# Antibody variants against Bacillus subtilis YqzH

A tyrosine at the end of a helix marks this site on YqzH, an uncharacterized Bacillus subtilis protein. Both chains of the starting antibody Fv pack against it.

Target sequence: MEKFVEKMLGQALRQYGRNVAIDPLSPYEKQSLKAALQERRNEEPDEDLHAHIEDIIYDYVTNQGLFS

Starting design: VH: QVQLVESGGGVVRPGRSLRLSCAASGFTIGDYLMNWVRQAPGKGLEWVAYITNKRGFYYYRDSVKGRFTISRDDSKNTLYLQMNSLRTEDTAVYYCARNDKTTTPSGQRFIYIAVWGLGTTVTVSS VL: DIVMTQSPLSLSVTPGEPASISCRSSQSLVKRSGYSSLDWYLQKPGHSPQLLIYLASNRYSGVPDRFSGSGSGTEYTLKISRVEAEDVGVYYCMQTYKPPWTFGQGTKLEIK

Predicted starting complex, target first:
């Protein structure tokens, strides 16, 4: 996972009370979020990266099927 | 069987604090996404905050962020809303609400509020 | 924030007649799954809200089949095929597409 993308994921998670500086992303979380992001970018390559990240994080924190 | 009962409402002056409780029965509160929704007198519904199951991720509407804290105590099966620095515009009936937990055969999960409490009244006035 | 706009804000219906309530969102509510993150609620006088329709078109358990929901994208409709006295109250649409979650202003339904 690119360090820039990891920073953006952490920023998005902060809205939901997760501070990745204190509670880092696990290897499973990194792998799962990276895979979901790549899928979104492949499907909608013209959409803003920040928008993809916000959608993926919302689905993740609300448990809407991001991870099986 | 499934029930949500709010308590802790009252009349307070601006700047004071209140703590609302929502006692859940018939289900385990920690397994569900839980909400506070409010309704000012004669007005519509306004979502306030949620706390998710398991990890307890949360989100607040901007007008309460920094003043209100949503939390739960799994051992008491109870949801809380700590309301600090109360303002007259916080005057409302406060509802506790639970999302349904439904999954399709394809693994898609749905979130929607399905169970509502009875409400507790908070009045903030001089 | 996603703004939810209902119309009409009130309506008065003769019992047995149909009613239709519209909800418009300031952006699409359609998730990648193809489902719309749009729900409908009824608040009867003096009561807590109750769920009628979830994900635009799915009737919640115990809701009479005279209630139906439709729509996609930014425009959604709740229909009551034959209004009954027990249907009196305020109807709200709500989006859960992204936080903050937002309701429409409400539509008050009255009986003539």
């Amino acid at each position: 996972m690119e360090k820039f993308v990891e920073k953006m994921l952490g920023q998005a998670l902060r809205q939901y009370g997760r501070n990745v500086a204190i509670d880092p992303l696990s290897p499973y979380e990194k792998q799962s979020l990276k895979a979901a992001l790549q899928e979104r970018r492949n499907e909608e390559p013209d959409e803003d990266l920040h928008a993809h990240i916000e959608d993926i994080i919302y689905d993740y924190v609300t448990n809407q099927g991001l991870f099986s | 069987q499934v029930q949500l009962v709010e308590s802790g409402g009252g009349v307070v002056r601006p700047g004071r604090s209140l703590r609302l409780s929502c006692a859940a029965s018939g289900f385990t509160i920690g397994d569900y996404l839980m909400n506070w929704v409010r309704q000012a007198p004669g007005k519509g519904l306004e979502w306030v905050a949620y706390i998710t199951n398991k990890r307890g991720f949360y989100y607040y509407r901007d007008s309460v962020k920094g003043r209100f804290t949503i939390s739960r105590d799994d051992s008491k099966n109870t949801l809380y809303l700590q309301m600090n620095s109360l303002r007259t515009e916080d005057t409302a009936v406060y509802y506790c609400a639970r999302n349904d937990k439904t999954t399709t055969p394809s693994g898609q999960r749905f979130i929607y509020i399905a169970v509502w409490g009875l409400g507790t009244t908070v009045t903030v006035s001089s | 924030d996603i703004v939810m706009t209902q119309s009409p804000l009130s309506l008065s219906v003769t019992p047995g007649e149909p009613a239709s309530i519209s909800c418009r969102s300031s952006q699409s509510l359609v998730k990648r799954s193809g489902y719309s993150s749009l729900d409908w609620y009824l608040q009867k006088p003096g009561h807590s809200p109750q769920l009628l329709i979830y994900l635009a078109s799915n009737r919640y358990s115990g809701v009479p089949d005279r209630f139906s929901g439709s729509g996609s994208g930014t425009e959604y409709t709740l229909k009551i095929s034959r209004v009954e006295a027990e249907d009196v109250g305020v109807y709200y649409c709500m989006q859960t597409y992204k936080p903050p979650w937002t309701f429409g202003q409400g539509t008050k339904l009255e009986i003539k």

All structures and binding outcomes here are computational estimates, and none has been measured. Numbering is sequential along each chain. H: and L: mark heavy- and light-chain residues, and unprefixed residues belong to the target. Each trial alters the parent sequence, the best design so far, and only improvements are carried forward.

## Trial 1

H:T52M, H:F57Q and H:R109E together are predicted to be very harmful. The original residues pack against T62, the Y16/R18/V61 patch and N63/Q64, respectively. The variant cannot be placed reliably, so its contacts offer no explanation.

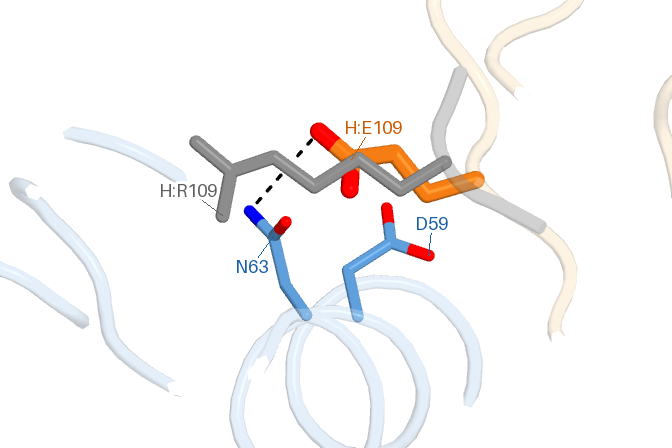
H:R109E near D59 and N63, with the old binder overlaid on the new pose, the old side chain gray, the new one orange and target residues blue. Only one of the repeated predictions is pictured each time, with dashes for its possible hydrogen bonds; the discussion ignores those that don't recur across predictions.

## Trial 2

For H:Y58H, H:Q108S and L:Y97V, the predicted effect is negative. H:Y58 lies against Y16 and G17 and pairs backbones with Y16, whereas histidine only grazes them in a shifted pose. Serine loses a hydrogen bond to Q64, and L:97 stays marginal.

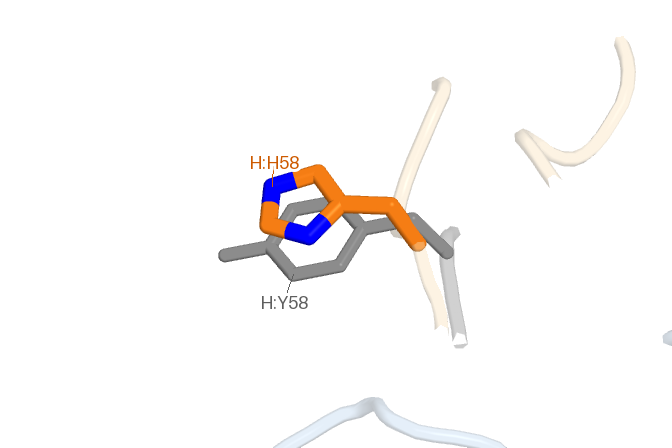
H:Y58H in overlaid poses, with no target residue close enough to draw.

## Trial 3

L:K31E, L:R32N and L:P99G have a strongly negative predicted effect. Salt bridges from L:K31 to D59 and L:R32 to E39/E43 disappear, as does proline packing against Y16/Y58. The antibody binds differently in the model, with L:E31 meeting R14, plausibly because its loop no longer complements the acidic surface.

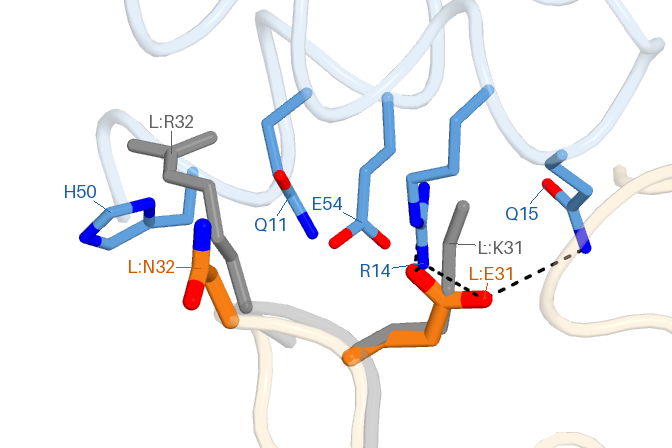
L:R32N and L:K31E in overlaid poses, near R14, Q15, H50 and E54.

## Trial 4

H:Q108S, H:I111T and L:N58E are predicted to be slightly helpful and enter the parent sequence. The smaller, polar H:T111 gives up T62 but keeps Q64 packing and adds a backbone hydrogen bond there. H:S108 loses its Q64 bond, while H:R109 trades its N63 bond for bonds to the G65 and F67 backbones, suggesting a better fit along the target's tail. L:58 makes no lasting contact.

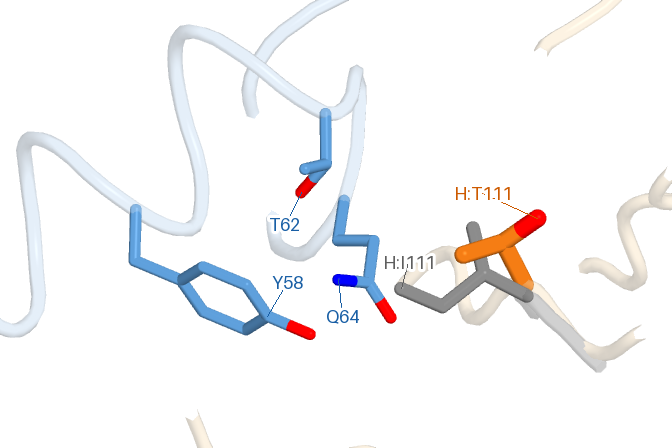
H:I111T beside Y58, T62 and Q64.

## Trial 5

Combining H:L33S, H:F57M and L:K98D is predicted to be very harmful. Serine loses leucine's contact with T62, and aspartate brings negative charge near D55. Methionine still reaches Y16, R18 and V61 but lacks a flat ring. Any of these could contribute.

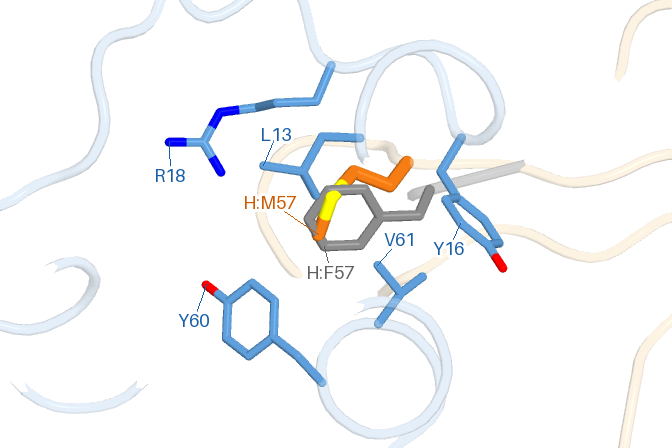
H:F57M among L13, Y16, R18, Y60 and V61.

## Trial 6

With H:N53P, H:S108D and L:T96N, the predicted effect is negative. Their own contacts explain little: the first two remain peripheral, and L:N96 keeps the backbone hydrogen bond to Y58. Nearby, L:P99 loses its packing against Y16.

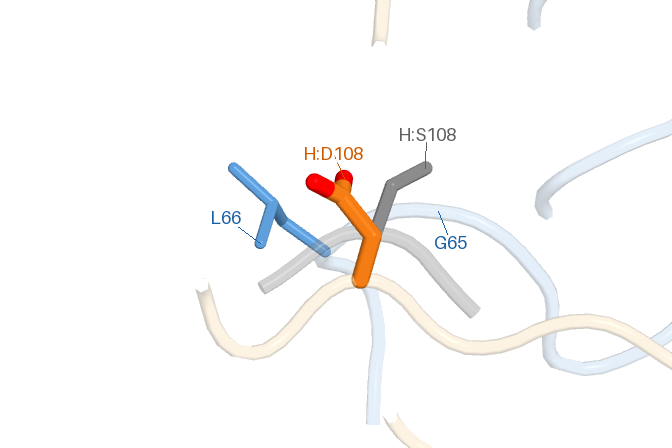
H:S108D near G65 and L66.

## Trial 7

H:Y58W, H:R109I and L:K98S are predicted to be very harmful. The pose shifts, and the bulkier tryptophan loses backbone pairing with Y16. Isoleucine meets D59 and N63 instead of bonding along G65 to F67, so two anchors appear disrupted. L:S98 loses only a faint contact with Y58.

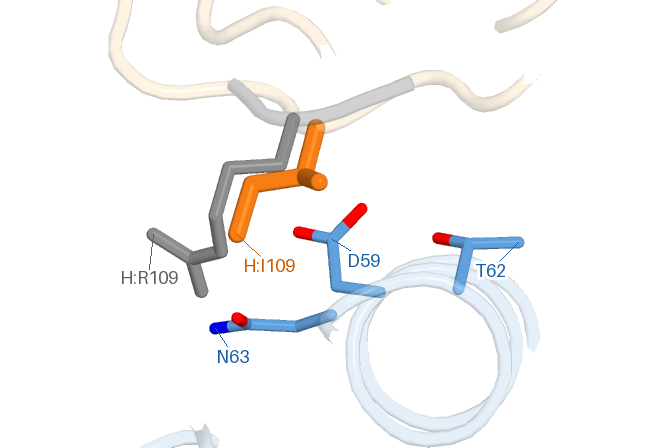
H:R109I in overlaid poses, near D59, T62 and N63.

## Trial 8

For H:F57Y, H:T111I and L:T96N, the predicted effect is strongly negative. In the parent sequence these positions engage Y16/R18/V61, Q64 and Y58, respectively. No dependable pose emerges, leaving the cause unresolved.

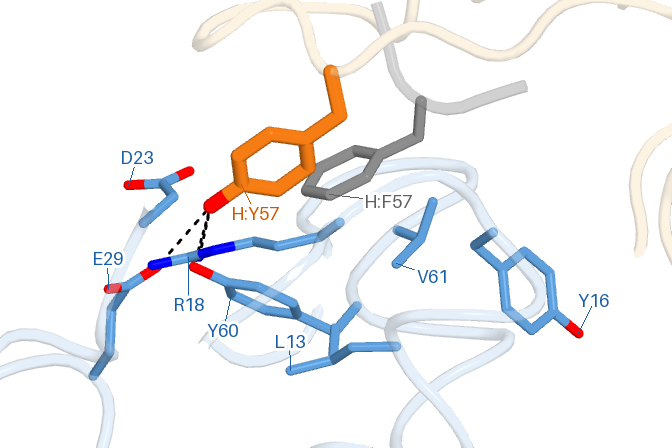
H:F57Y near L13, Y16, R18 and V61.

## Trial 9

The changes H:L33H, H:Y50T and H:F57Q are predicted to be very harmful. Polar residues replace a leucine and two aromatic rings that pack around T62 and Y16/R18/V61 in the starting design. Lost hydrophobic surface is a plausible cause, though the new pose is too uncertain to interpret.

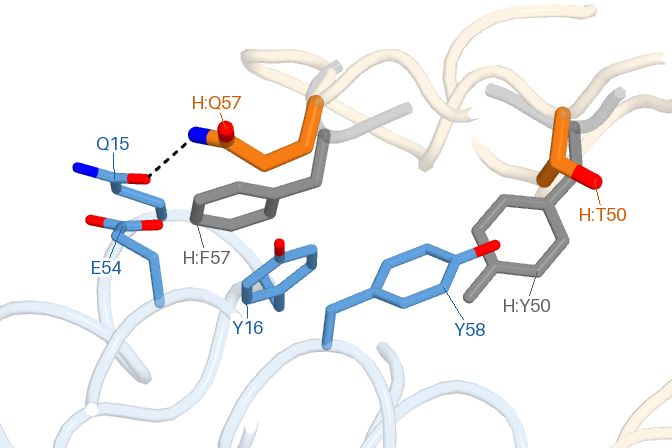
H:F57Q and H:Y50T in overlaid poses, near Q15, Y16, E54 and Y58.

## Trial 10

H:F57Y, L:S33K and L:S37A have a positive predicted effect and join the parent sequence. Tyrosine preserves ring packing against Y16, R18 and V61, reaches L13 and adds a hydrogen bond to R18. Neither light-chain position contacts the target steadily. Tyrosine is therefore a plausible contributor, but trial 8 shows that it does not guarantee a gain.

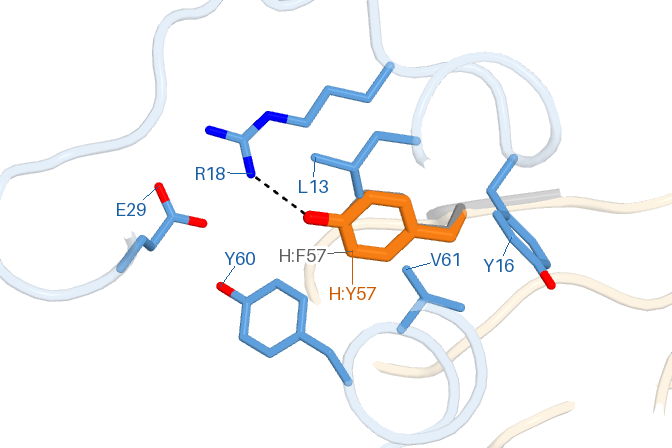
H:F57Y with L13, Y16, R18, E29, Y60 and V61.

## Trial 11

H:K54N, H:Y112A and L:T96N are predicted to be harmless but bring no gain, so the parent sequence stands. H:N54 gains a hydrogen bond to the Y60 backbone, perhaps offset by packing lost elsewhere. H:112 remains out of steady contact, and L:96 keeps its Y58 bond.

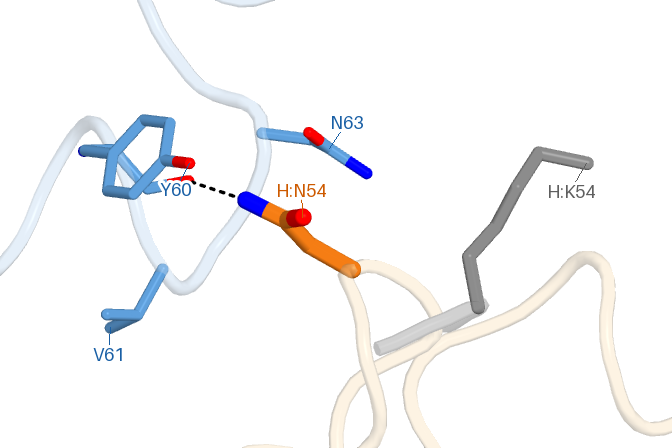
H:K54N in overlaid poses, near Y60, V61 and N63.

## Trial 12

With H:Y58A, H:K101S and H:F110T, the predicted effect is strongly negative. Alanine loses tyrosine's packing and backbone bond with Y16, and neighbouring H:Y57 also leaves Y16 as the pose shifts. New H:S101 contacts with T62 and N63 apparently cannot compensate, and H:110 stays peripheral.

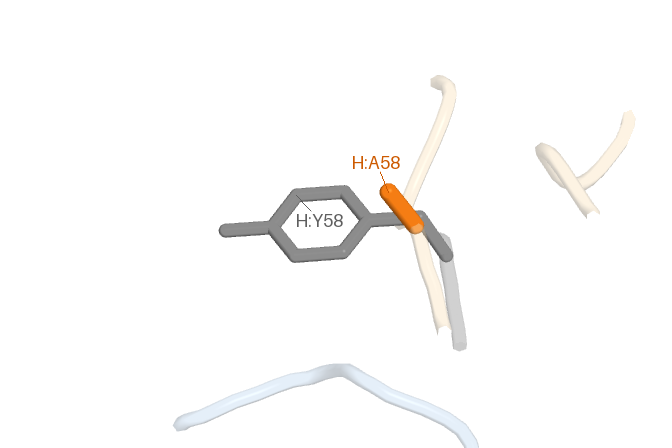
H:Y58A in overlaid poses, with no target residue near enough to show.

## Trial 13

Together, H:Y58H, L:K31Y and L:R32Y are predicted to be very harmful. No trustworthy pose results. Neutral tyrosines cannot reproduce the salt bridges to D55/D59 and E39/E43, and histidine may again loosen the hold on Y16.

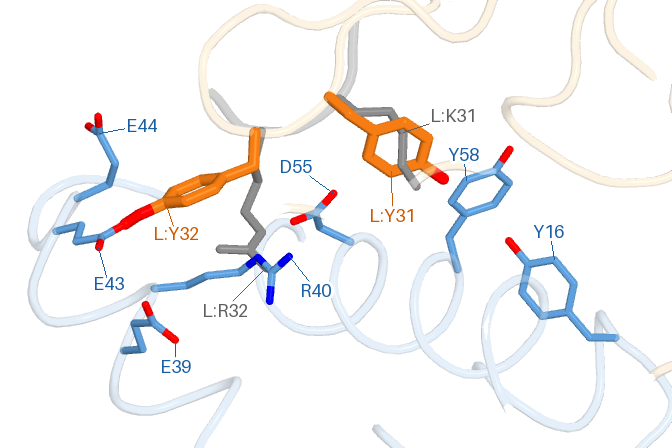
L:R32Y and L:K31Y in overlaid poses, near E39, R40, E43 and D55.

## Trial 14

For H:N53D, H:Y112F and L:T96N, the predicted effect is slightly positive, and all three enter the parent sequence. H:D53 turns a glancing contact with N63 into a hydrogen bond. H:R55 leaves the like-charged R18 and bonds to N63 and the Y60/V61 backbone, which may also help. H:112 still lacks steady contact, and L:96 retains its Y58 bond.

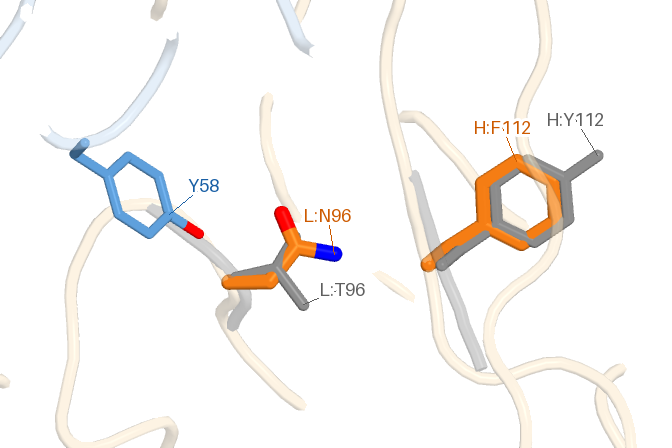
L:T96N and H:Y112F, shown with target Y58.

## Trial 15

H:D53G, H:R109Y and L:W101Y have a neutral predicted effect and are not kept. Glycine loses the N63 bond, possibly balanced by H:Y109 adding packing against F67 and S68 while preserving backbone pairing with G65. L:Y101 packs and hydrogen-bonds with Y58, as tryptophan does.

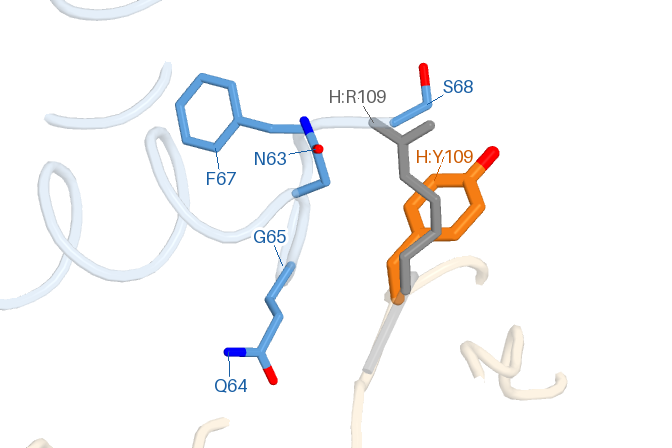
H:R109Y beside Q64, G65, F67 and S68.

## Trial 16

H:D53K, H:R109Y and H:F110Y are predicted to be harmless, without displacing the parent sequence. Lysine replaces the N63 hydrogen bond with packing, H:Y109 again lies along the tail, and H:110 only brushes Q64 with either ring. The G65 bond uses backbone atoms, which may explain why arginine is replaceable.

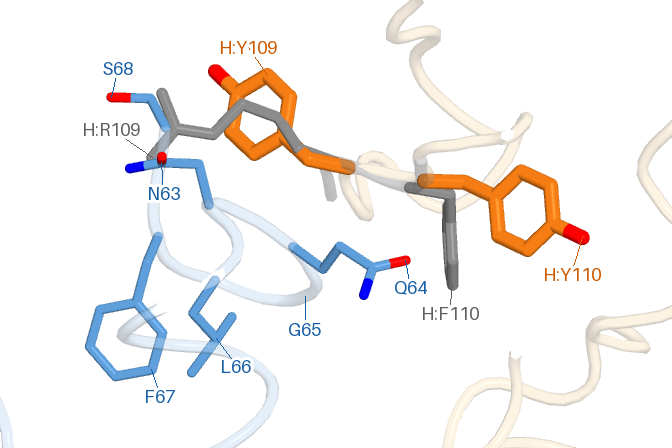
H:R109Y and H:F110Y along target residues N63 to S68.

## Trial 17

H:R55T, H:Y59M and L:K31L are predicted to be very harmful. They remove the side chains that bond to Y60/V61/N63, pack against Q15/Y16 and pair with D59, respectively. Without a reliable pose, their contributions cannot be separated.

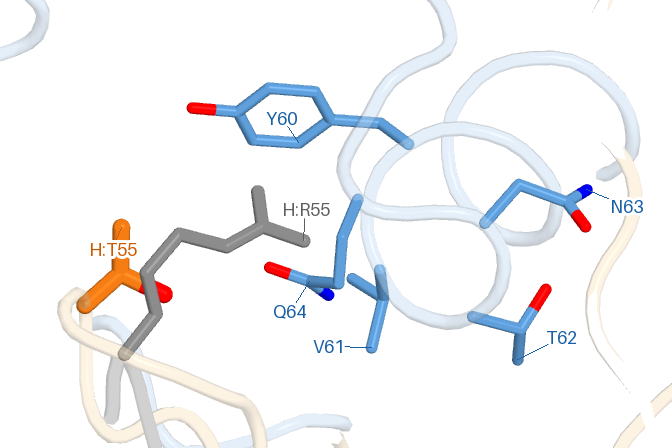
H:R55T near Y60, V61, T62, N63 and Q64.

## What the predictions favor

The best design comes from trial 14 and carries the changes of trials 4, 10 and 14. Its interface is confidently modelled, and its predicted binding is far better than that of the start.

Final design: VH: QVQLVESGGGVVRPGRSLRLSCAASGFTIGDYLMNWVRQAPGKGLEWVAYITDKRGYYYYRDSVKGRFTISRDDSKNTLYLQMNSLRTEDTAVYYCARNDKTTTPSGSRFTFIAVWGLGTTVTVSS VL: DIVMTQSPLSLSVTPGEPASISCRSSQSLVKRKGYSALDWYLQKPGHSPQLLIYLASERYSGVPDRFSGSGSGTEYTLKISRVEAEDVGVYYCMQNYKPPWTFGQGTKLEIK

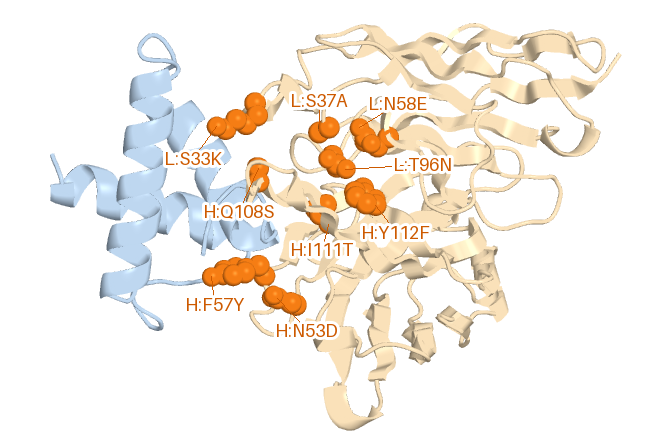
The final complex, with the target pale blue, the binder pale orange and side chains that differ from the start as orange spheres.

Around Y16, the predictions favor aromatic residues at H:57 to H:59, with tyrosine at H:58 pairing backbones with the target. On the acidic helical surface, they favor positive charges at L:31 and L:32, facing D59, E39 and E43. Target Y58 is held by L:P99, the L:96 backbone and a hydrogen-bonding aromatic at L:101, while H:L33 supplies hydrophobic contact with T62.

Toward the tail, the favored design uses hydrogen bonds from H:R55 to Y60, V61 and N63, from H:T111 to Q64, and from the H:109 backbone to G65. Arginine or tyrosine suits H:109, and H:53 tolerates several residues.

The predictions argue against replacing H:Y58, removing the positive charges at L:31 and L:32, putting polar residues at H:33 or non-aromatic ones at H:57, and placing an acid near D55. Because every trial combines three changes, these preferences for single positions remain inferences.